The starting design was an antibody Fv modelled against a PepSY domain-containing protein from Lentisphaerota.

Target: MDQKGIPSDIVRKLMSEYAKCHLSEVDIRPERPSNCNTYLPTLEPCWYVYVPWGDGKIALRSSRVIIMSKATGKILYEGGAGDEG

Starting design: VH: EVQLQESGPSLVKPSQTLSLTCSVTGDSITPGIWSWIRKFPGNKLEYMGYITFLGSATYHPSLKSRISITRDTSKNQHYLQLSSVTTEDTATYYCANYLLTYWGEGTLVTVSA VL: DIVLTQSPATLSVTPGDSVSLSCRASQSVGTNLHWYQQKSHESPRLLIKYADELESGIPSRFSGSGSGTDFTLSINSVETEDFGMYFCQQGYKLPKTFGGGTKLEIK

Co-folded model of the target and the binder:
Amino acid sequence: MDQKGIPSDIVRKLMSEYAKCHLSEVDIRPERPSNCNTYLPTLEPCWYVYVPWGDGKIALRSSRVIIMSKATGKILYEGGAGDEG
Amino acid sequence: EVQLQESGPSLVKPSQTLSLTCSVTGDSITPGIWSWIRKFPGNKLEYMGYITFLGSATYHPSLKSRISITRDTSKNQHYLQLSSVTTEDTATYYCANYLLTYWGEGTLVTVSA
Amino acid sequence: DIVLTQSPATLSVTPGDSVSLSCRASQSVGTNLHWYQQKSHESPRLLIKYADELESGIPSRFSGSGSGTDFTLSINSVETEDFGMYFCQQGYKLPKTFGGGTKLEIK
């Protein structure tokens, strides 16, 4: 299927570099996952990019998600996804 | 609203390096992914490449040996350098965002002895 | 590179006429095909994105259709401000490529 916006292969390389993780550790979702509980005030289409925390801490915590505008590549949110468990 | 403006010399001699600046202003698109495009006499458009906000650039294969796209995030600017120019590089040069929805005004660069 | 072939090269019309411009791709680009207008001494202006989505601020007399390799830009009742060059552009595969253009001119 055709993808709108910045292509996911560009996003994967960009997010691997940004989060300092391996390409295989970048999990890109084309739509908000049902268990992603962050609030975004915008309706623009986004990539939902899951990456490791990479800080070595072992604690119960939600997934790390970076939410990126499909149109601009701007990072609109970076932090926990609120999906703990 | 995003605004883009190209600047640089309008006349470049053959074998020299063409150097242009794109200045980006506006309230919503920084950081982003930025493109350079040129339009030759005769209305042929060529996509030259892009740069990400992390400084990684990707180029049209035909230009890869001569092109450099760089940026300075503190100035909200990105740059085009094209080395070893010939008269065939005479064109209007535009900067734009990655999806080509916002374009600069364009600047004509003439390569002439 | 994906080659986009636009036809006709020149289209001479009277204001009020309805016209269609063709863009054909050398291989499928899905719906990742976009249409631009460029008037003399201006930058390209996006009209239609993703084959059929009208860009915000563009008059509704412009419309697009097609998928795969065959695409059409339609202008219903051409107005005097519509004369100029029209380009298609594919974003399916790098490098992005443009068609050779159609000149829309007054008859």

H: and L: mark the antibody's heavy and light chains, each numbered sequentially, and unprefixed residues belong to the target. All structures and outcomes here were computed, not measured in an assay.

The heavy chain's CDR-H2 lay along a target helix, with H:Tyr50, H:Thr52, H:Phe53 and H:Leu54 covering Ile10, Leu14 and Tyr18, and H:Ser56 hydrogen bonding to Glu17. H:Ile33, H:Tyr98 and H:Leu99 met the loop from Gly5 to Pro7, while the light chain made polar contacts with Asp2, Lys4 and Gly5. Each design was built on and compared with the best so far, the incumbent.

## Design 1: H:Ile29→Arg/H:Tyr98→Leu

H:Ile29, in CDR-H1, had no stable target contact, whereas H:Tyr98, in CDR-H3, rested against Ile6, Pro7 and Ile10. The pair produced a large predicted loss, and the antibody could not be placed reliably. Leucine may cover that hydrophobic patch less well than a broad ring, though this design alone could not separate the changes.

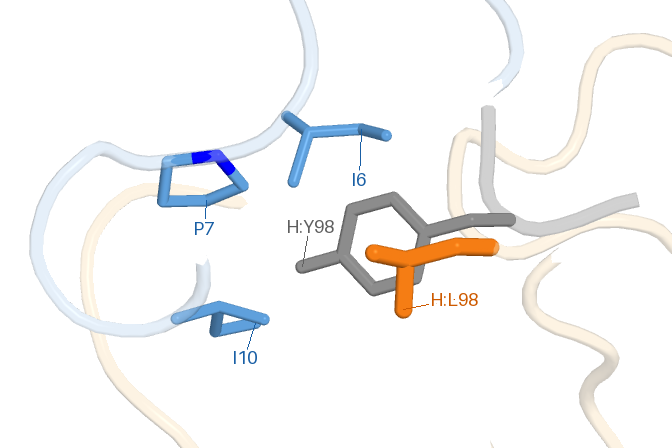
H:Tyr98→Leu beside Ile6, Pro7 and Ile10, with the old side chain gray, the new one orange and target residues blue. These views use one predicted model apiece and draw its polar contacts as dashes; a bond that most other predictions lack is treated as absent in the text.

## Design 2: H:Ser28→Asp/H:Tyr50→Phe

H:Ser28 made no lasting contact, and H:Tyr50 leaned on Ile10. The design came out far behind in the prediction, with an uncertain pose. Either the added charge or the missing hydroxyl could have been responsible.

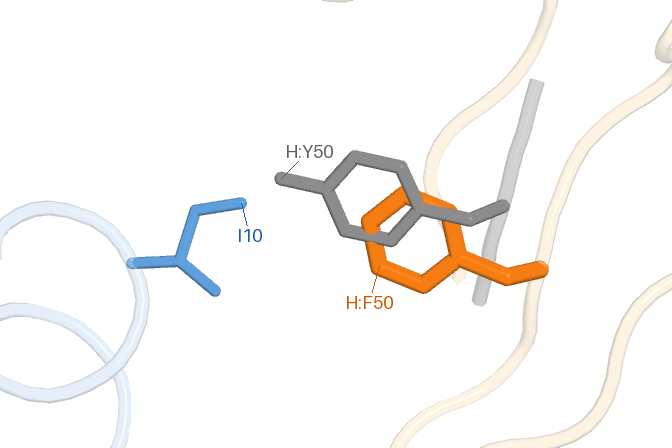
H:Tyr50→Phe beside Ile10.

## Design 3: H:Leu54→Asn/L:Glu53→Gln

H:Leu54 lay against Leu14, Glu17 and Tyr18, and L:Glu53, in CDR-L2, formed a salt bridge with Lys4. These changes were predicted to be very harmful, and no dependable pose emerged. Both have a plausible cost: asparagine puts a polar amide on a largely hydrophobic surface, and glutamine cannot form a salt bridge.

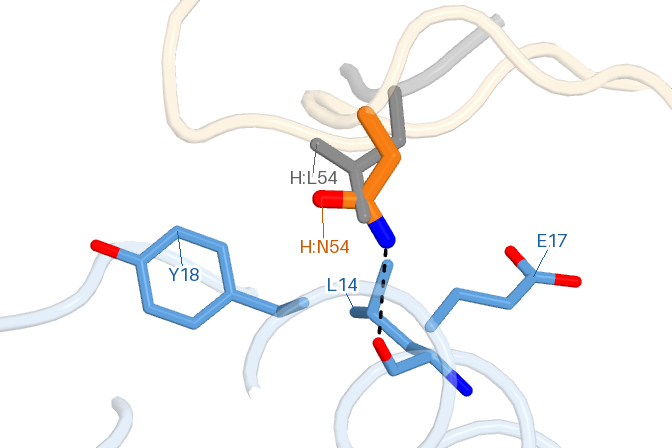
H:Leu54→Asn beside Leu14, Glu17 and Tyr18.

## Design 4: L:Tyr50→Phe

L:Tyr50, in CDR-L2, rested against Lys4 and hydrogen bonded to the Gly5 backbone. Removing its hydroxyl caused a large predicted loss and left the pose unresolved. Since phenylalanine keeps the ring, the hydrogen bond was probably an important anchor for this loop.

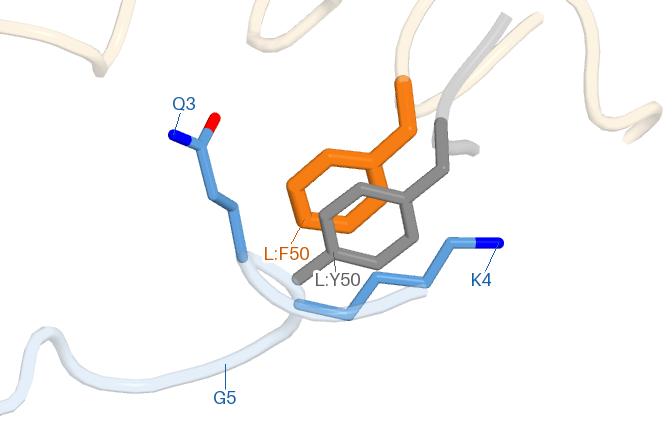
L:Tyr50→Phe beside Gln3, Lys4 and Gly5.

## Design 5: H:Ser28→Thr/H:Leu99→Gly

H:Ser28 had no regular partner, while H:Leu99, in CDR-H3, bridged Gly5 and Ala71. The prediction put this design far behind, without a trustworthy pose. Glycine removes the bridging side chain and loosens the backbone, a likely cost, although the threonine may have contributed.

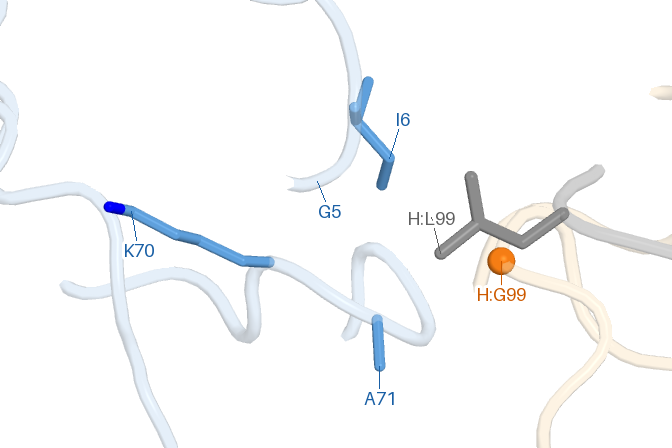
H:Leu99→Gly beside Gly5, Ile6, Lys70 and Ala71.

## Design 6: H:Ile33→Val/L:Tyr50→Phe

H:Ile33, in CDR-H1, touched Ile6, and L:Tyr50 held Lys4 and Gly5. A large predicted loss followed, with no clear placement. The phenylalanine had done as much alone, so little could be learned about the valine.

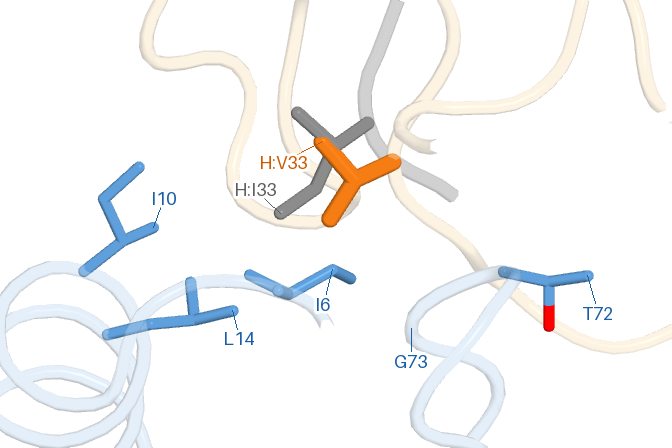
H:Ile33→Val near Ile6, Ile10 and Leu14.

## Design 7: H:Tyr50→Arg/L:Gly30→Thr

H:Tyr50 sat against Ile10, and L:Gly30, in CDR-L1, only grazed Asp2. The combination was predicted to be very harmful, and its pose was in doubt. A charge beside Ile10 may be unfavorable, or threonine may strain a backbone suited to glycine.

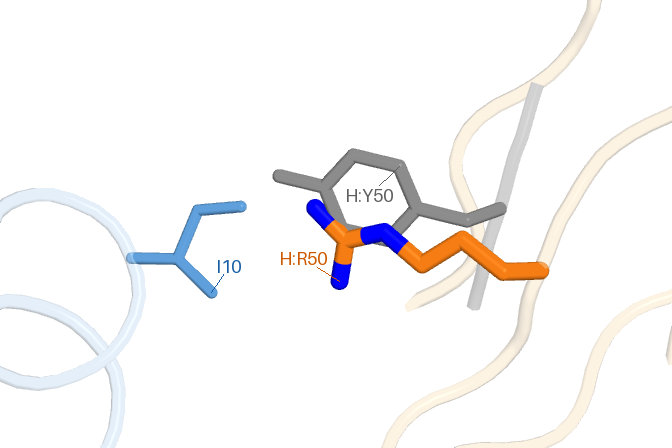
H:Tyr50→Arg beside Ile10.

## Design 8: H:Ile29→Phe/H:Leu99→Phe

H:Ile29 lay outside the interface, and H:Leu99 contacted Gly5 and Ala71. This design came out behind in the prediction and lacked a reliable pose. A rigid ring may fit poorly between the two target loops, though the other phenylalanine could also have disturbed CDR-H1.

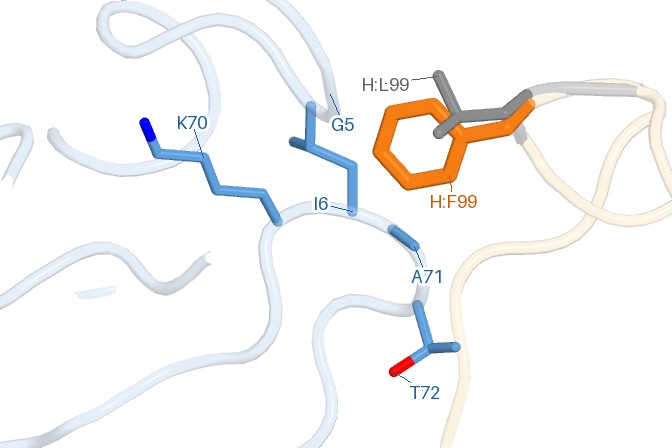
H:Leu99→Phe near Gly5 and Ala71, with the variant laid onto the earlier design's pose.

## Design 9: H:Ile29→Thr/H:Ile33→Asn

Of these two isoleucines, only H:Ile33 met the target, at Ile6. The result was a predicted loss. The antibody took a different pose, with H:Asn33 touching and hydrogen bonding to Tyr18, and H:Thr29 brushing Lys13. Losing a hydrophobic partner for Ile6 may have prompted the shift, and the new hydrogen bond evidently did not compensate.

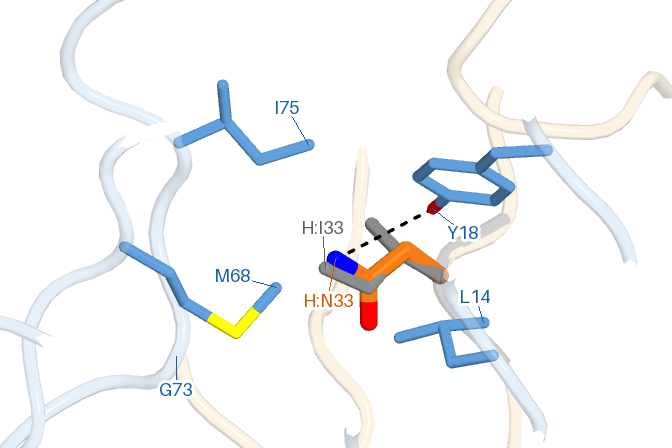
H:Ile33→Asn near Leu14, Tyr18 and Met68, with the old binder laid onto the new pose.

## Design 10: H:Ile29→Arg

H:Ile29, which had no consistent contact, was now changed alone. The change was predicted to be harmless but no improvement, so the starting design remained the incumbent. Arginine found no lasting partner either. This pointed to H:Tyr98→Leu as the probable cause of the loss in design 1.

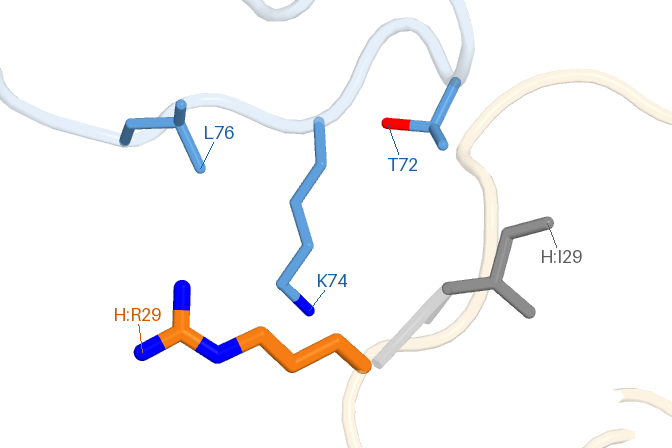
H:Ile29→Arg with Thr72, Lys74 and Leu76.

## Design 11: H:Ile29→Arg/H:Leu54→Val

The same arginine was paired with a change at H:Leu54, which touched Leu14, Glu17 and Tyr18. The design came out ahead in the prediction and became the incumbent, carrying both changes forward. H:Val54 kept all three contacts, while H:Arg29 still had none. Since arginine alone was neutral, valine probably supplied the gain, perhaps because a compact hydrophobic group sits more easily against the helix.

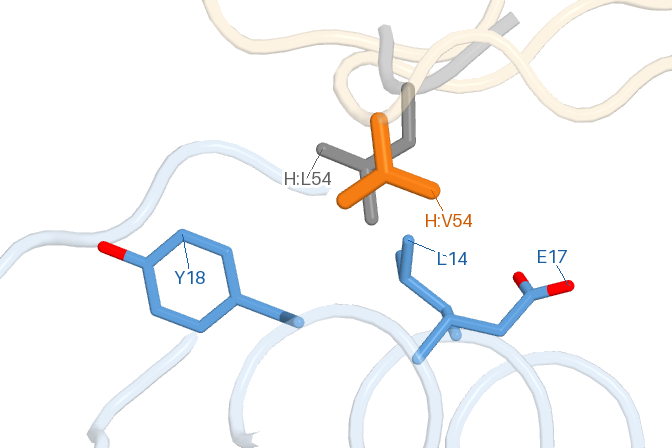
H:Leu54→Val beside Leu14, Glu17 and Tyr18.

## Design 12: H:Val54→Phe/L:Gly30→Ser

H:Val54 nestled against Leu14, Glu17 and Tyr18, and L:Gly30 now had no persistent contact. The predicted loss was large and the pose indeterminate. Phenylalanine may have crowded the helix, but this was also another loss involving replacement of L:Gly30.

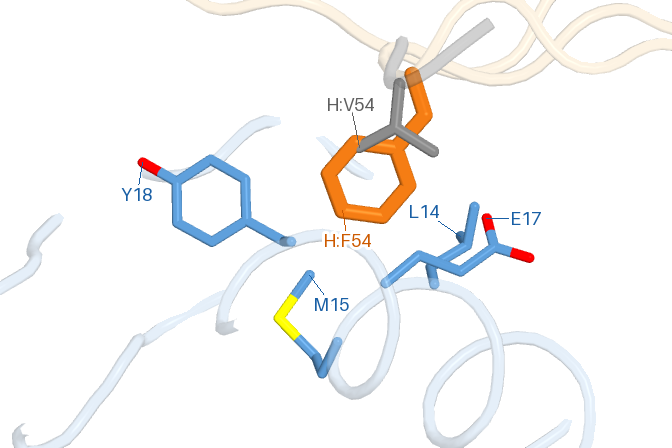
H:Val54→Phe beside Leu14, Met15, Glu17 and Tyr18.

## Design 13: H:Leu99→Tyr

H:Leu99 still spanned Gly5 and Ala71. Tyrosine alone was predicted to be very harmful, leaving no credible pose. Together with the glycine and phenylalanine designs, this suggested a space that needs filling but cannot take an aromatic ring.

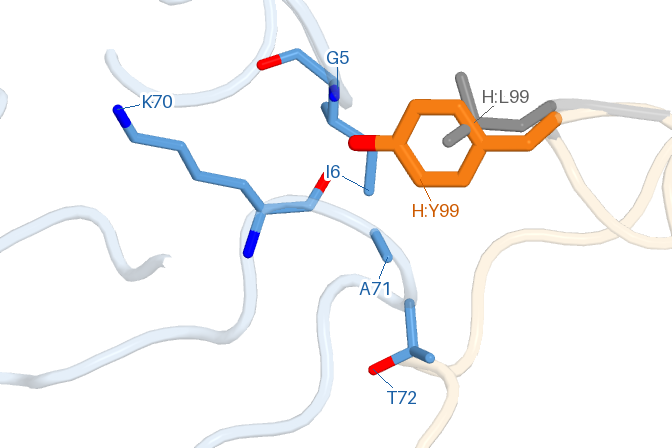
H:Leu99→Tyr near Gly5 and Ala71, with the variant laid onto the earlier design's pose.

## Design 14: H:Ile33→Leu/H:Tyr50→Ile

H:Ile33 contacted Ile6, while H:Tyr50 only skimmed Ile10 in this incumbent. The design fell far behind in the prediction and could not be positioned with confidence. So light a contact does not readily explain the loss, although the tyrosine might also support neighboring antibody residues.

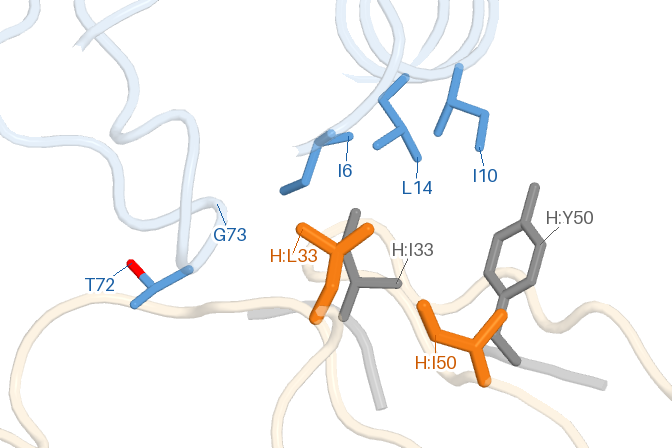
H:Ile33→Leu/H:Tyr50→Ile near Ile6, Ile10 and Leu14.

## Design 15: H:Phe53→Ser/H:Leu99→Val

H:Phe53 filled a hydrophobic patch formed by Leu14, Tyr18, Met68 and Ile75, and H:Leu99 reached Gly5 and Ala71. Shrinking both brought a large predicted loss and an unsettled pose. Serine would leave the patch uncovered, and valine may be too short to bridge the loops; either could have sufficed.

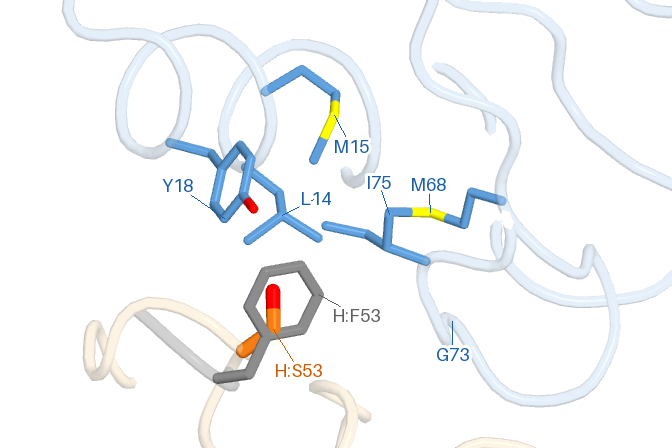
H:Phe53→Ser beside Leu14, Tyr18, Met68 and Ile75.

## Design 16: H:Tyr50→Trp/L:Thr31→Arg

H:Tyr50 had slight contact with Ile10, and L:Thr31 hydrogen bonded to Asp2. This pair came out far behind in the prediction. H:Trp50 pressed against Ile10, and L:Arg31 made a backbone hydrogen bond with Asp2 but no salt bridge.

Elsewhere, H:Ile33 and H:Asn97 gained contacts along Ala71 to Gly73, but H:Ile33 lost Ile6, H:Tyr98 lost Ile10, and H:Ser56 lost its bond to Glu17. The bulkier side chains may have displaced contacts worth more than those gained.

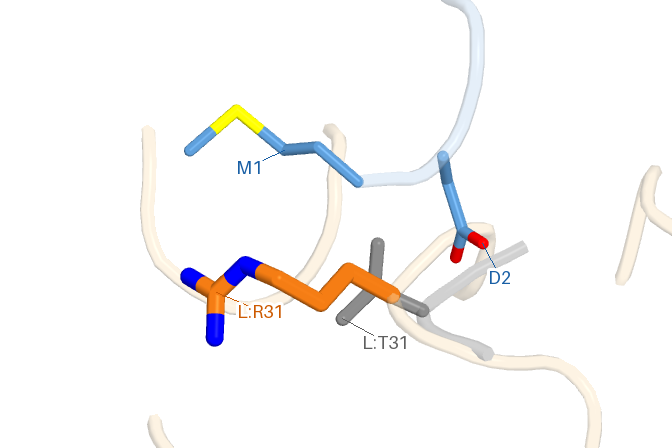
L:Thr31→Arg beside Met1 and Asp2.

## Design 17: H:Gly32→Ala/L:Lys96→Tyr

H:Gly32, in CDR-H1, just reached Thr72, and L:Lys96, in CDR-L3, had no stable contact. The pair was predicted to be helpful, and both changes passed into a new incumbent. H:Ala32 formed a backbone-to-backbone hydrogen bond with Thr72 and rested against Lys74, which also gained a bond to the H:Ser28 backbone. L:Tyr96 lightly touched Pro7.

Alanine may have steadied CDR-H1 against the target loop, while tyrosine replaced a charge near a nonpolar residue. Neither was tested alone, so the credit could not be divided.

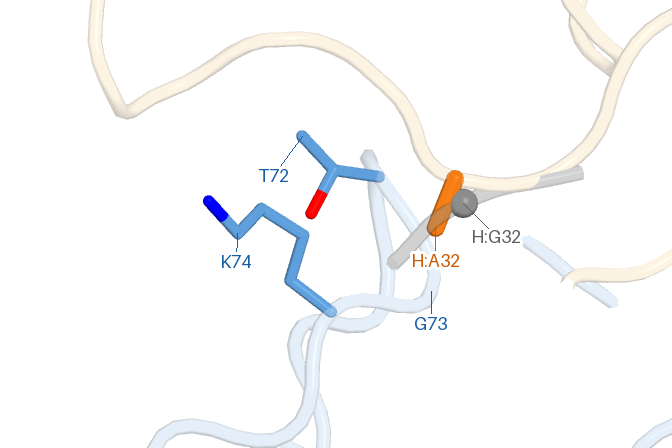
H:Gly32→Ala beside Thr72, Gly73 and Lys74.

## Design 18: H:Ile33→Leu

H:Ile33, the partner of Ile6, was changed to its isomer. This gave a predicted gain, and the design became the incumbent. H:Leu33 kept the Ile6 contact, and the H:Thr30 backbone gained a hydrogen bond to Lys74. Moving the side chain's branch away from the backbone may have let CDR-H1 settle closer. The loss in design 14 therefore probably came from H:Tyr50→Ile, although that design had a different background.

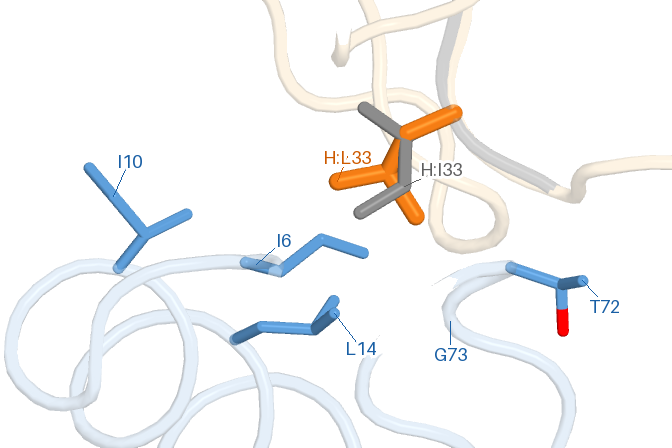
H:Ile33→Leu near Ile6, Thr72 and Gly73.

## What the predictions favored

Design 18 was the best overall, far ahead of the start in the prediction and with a confidently modelled interface. It carried H:Ile29→Arg/H:Gly32→Ala/H:Ile33→Leu/H:Leu54→Val/L:Lys96→Tyr.

Final design: VH: EVQLQESGPSLVKPSQTLSLTCSVTGDSRTPALWSWIRKFPGNKLEYMGYITFVGSATYHPSLKSRISITRDTSKNQHYLQLSSVTTEDTATYYCANYLLTYWGEGTLVTVSA VL: DIVLTQSPATLSVTPGDSVSLSCRASQSVGTNLHWYQQKSHESPRLLIKYADELESGIPSRFSGSGSGTDFTLSINSVETEDFGMYFCQQGYKLPYTFGGGTKLEIK

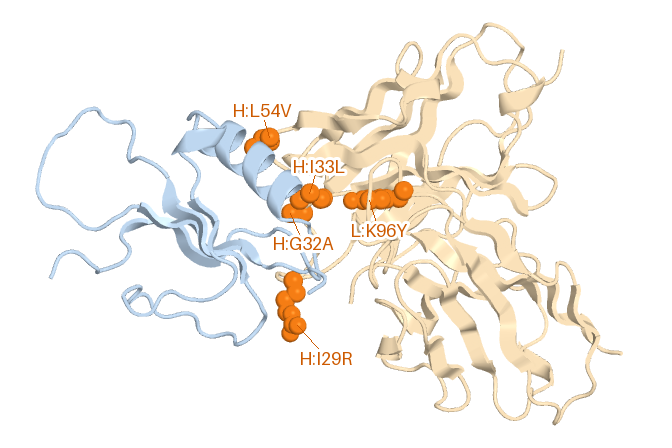
The whole final complex, with the target pale blue, the binder pale orange and side chains that differ from the start as orange spheres.

Along the target helix, the predictions favored hydrophobic groups of matching size: H:Phe53 in the patch of Leu14, Tyr18, Met68 and Ile75, compact H:Val54 beside it, and H:Tyr50 at Ile10, with H:Ser56 bonding to Glu17. The target's loops were best served by H:Tyr98 over Ile6 and Pro7, H:Leu33 at Ile6, and H:Leu99 between Gly5 and Ala71. H:Ala32 and H:Thr30 added backbone hydrogen bonds to Thr72 and Lys74.

Near the target's N-terminus, the best designs kept polar partners: L:Thr31 for Asp2, acidic L:Glu53 for Lys4, and the L:Tyr50 hydroxyl for the Gly5 backbone.

The clearest things to avoid were removing that hydroxyl, putting tyrosine at H:99 and replacing the H:Tyr98 ring with leucine. Paired changes also argued, less firmly, against replacing H:Tyr50 or L:Gly30 and against polar residues at H:33, H:53 or H:54. On this target, the predictions favored preserving the anchors and making modest adjustments of shape around them.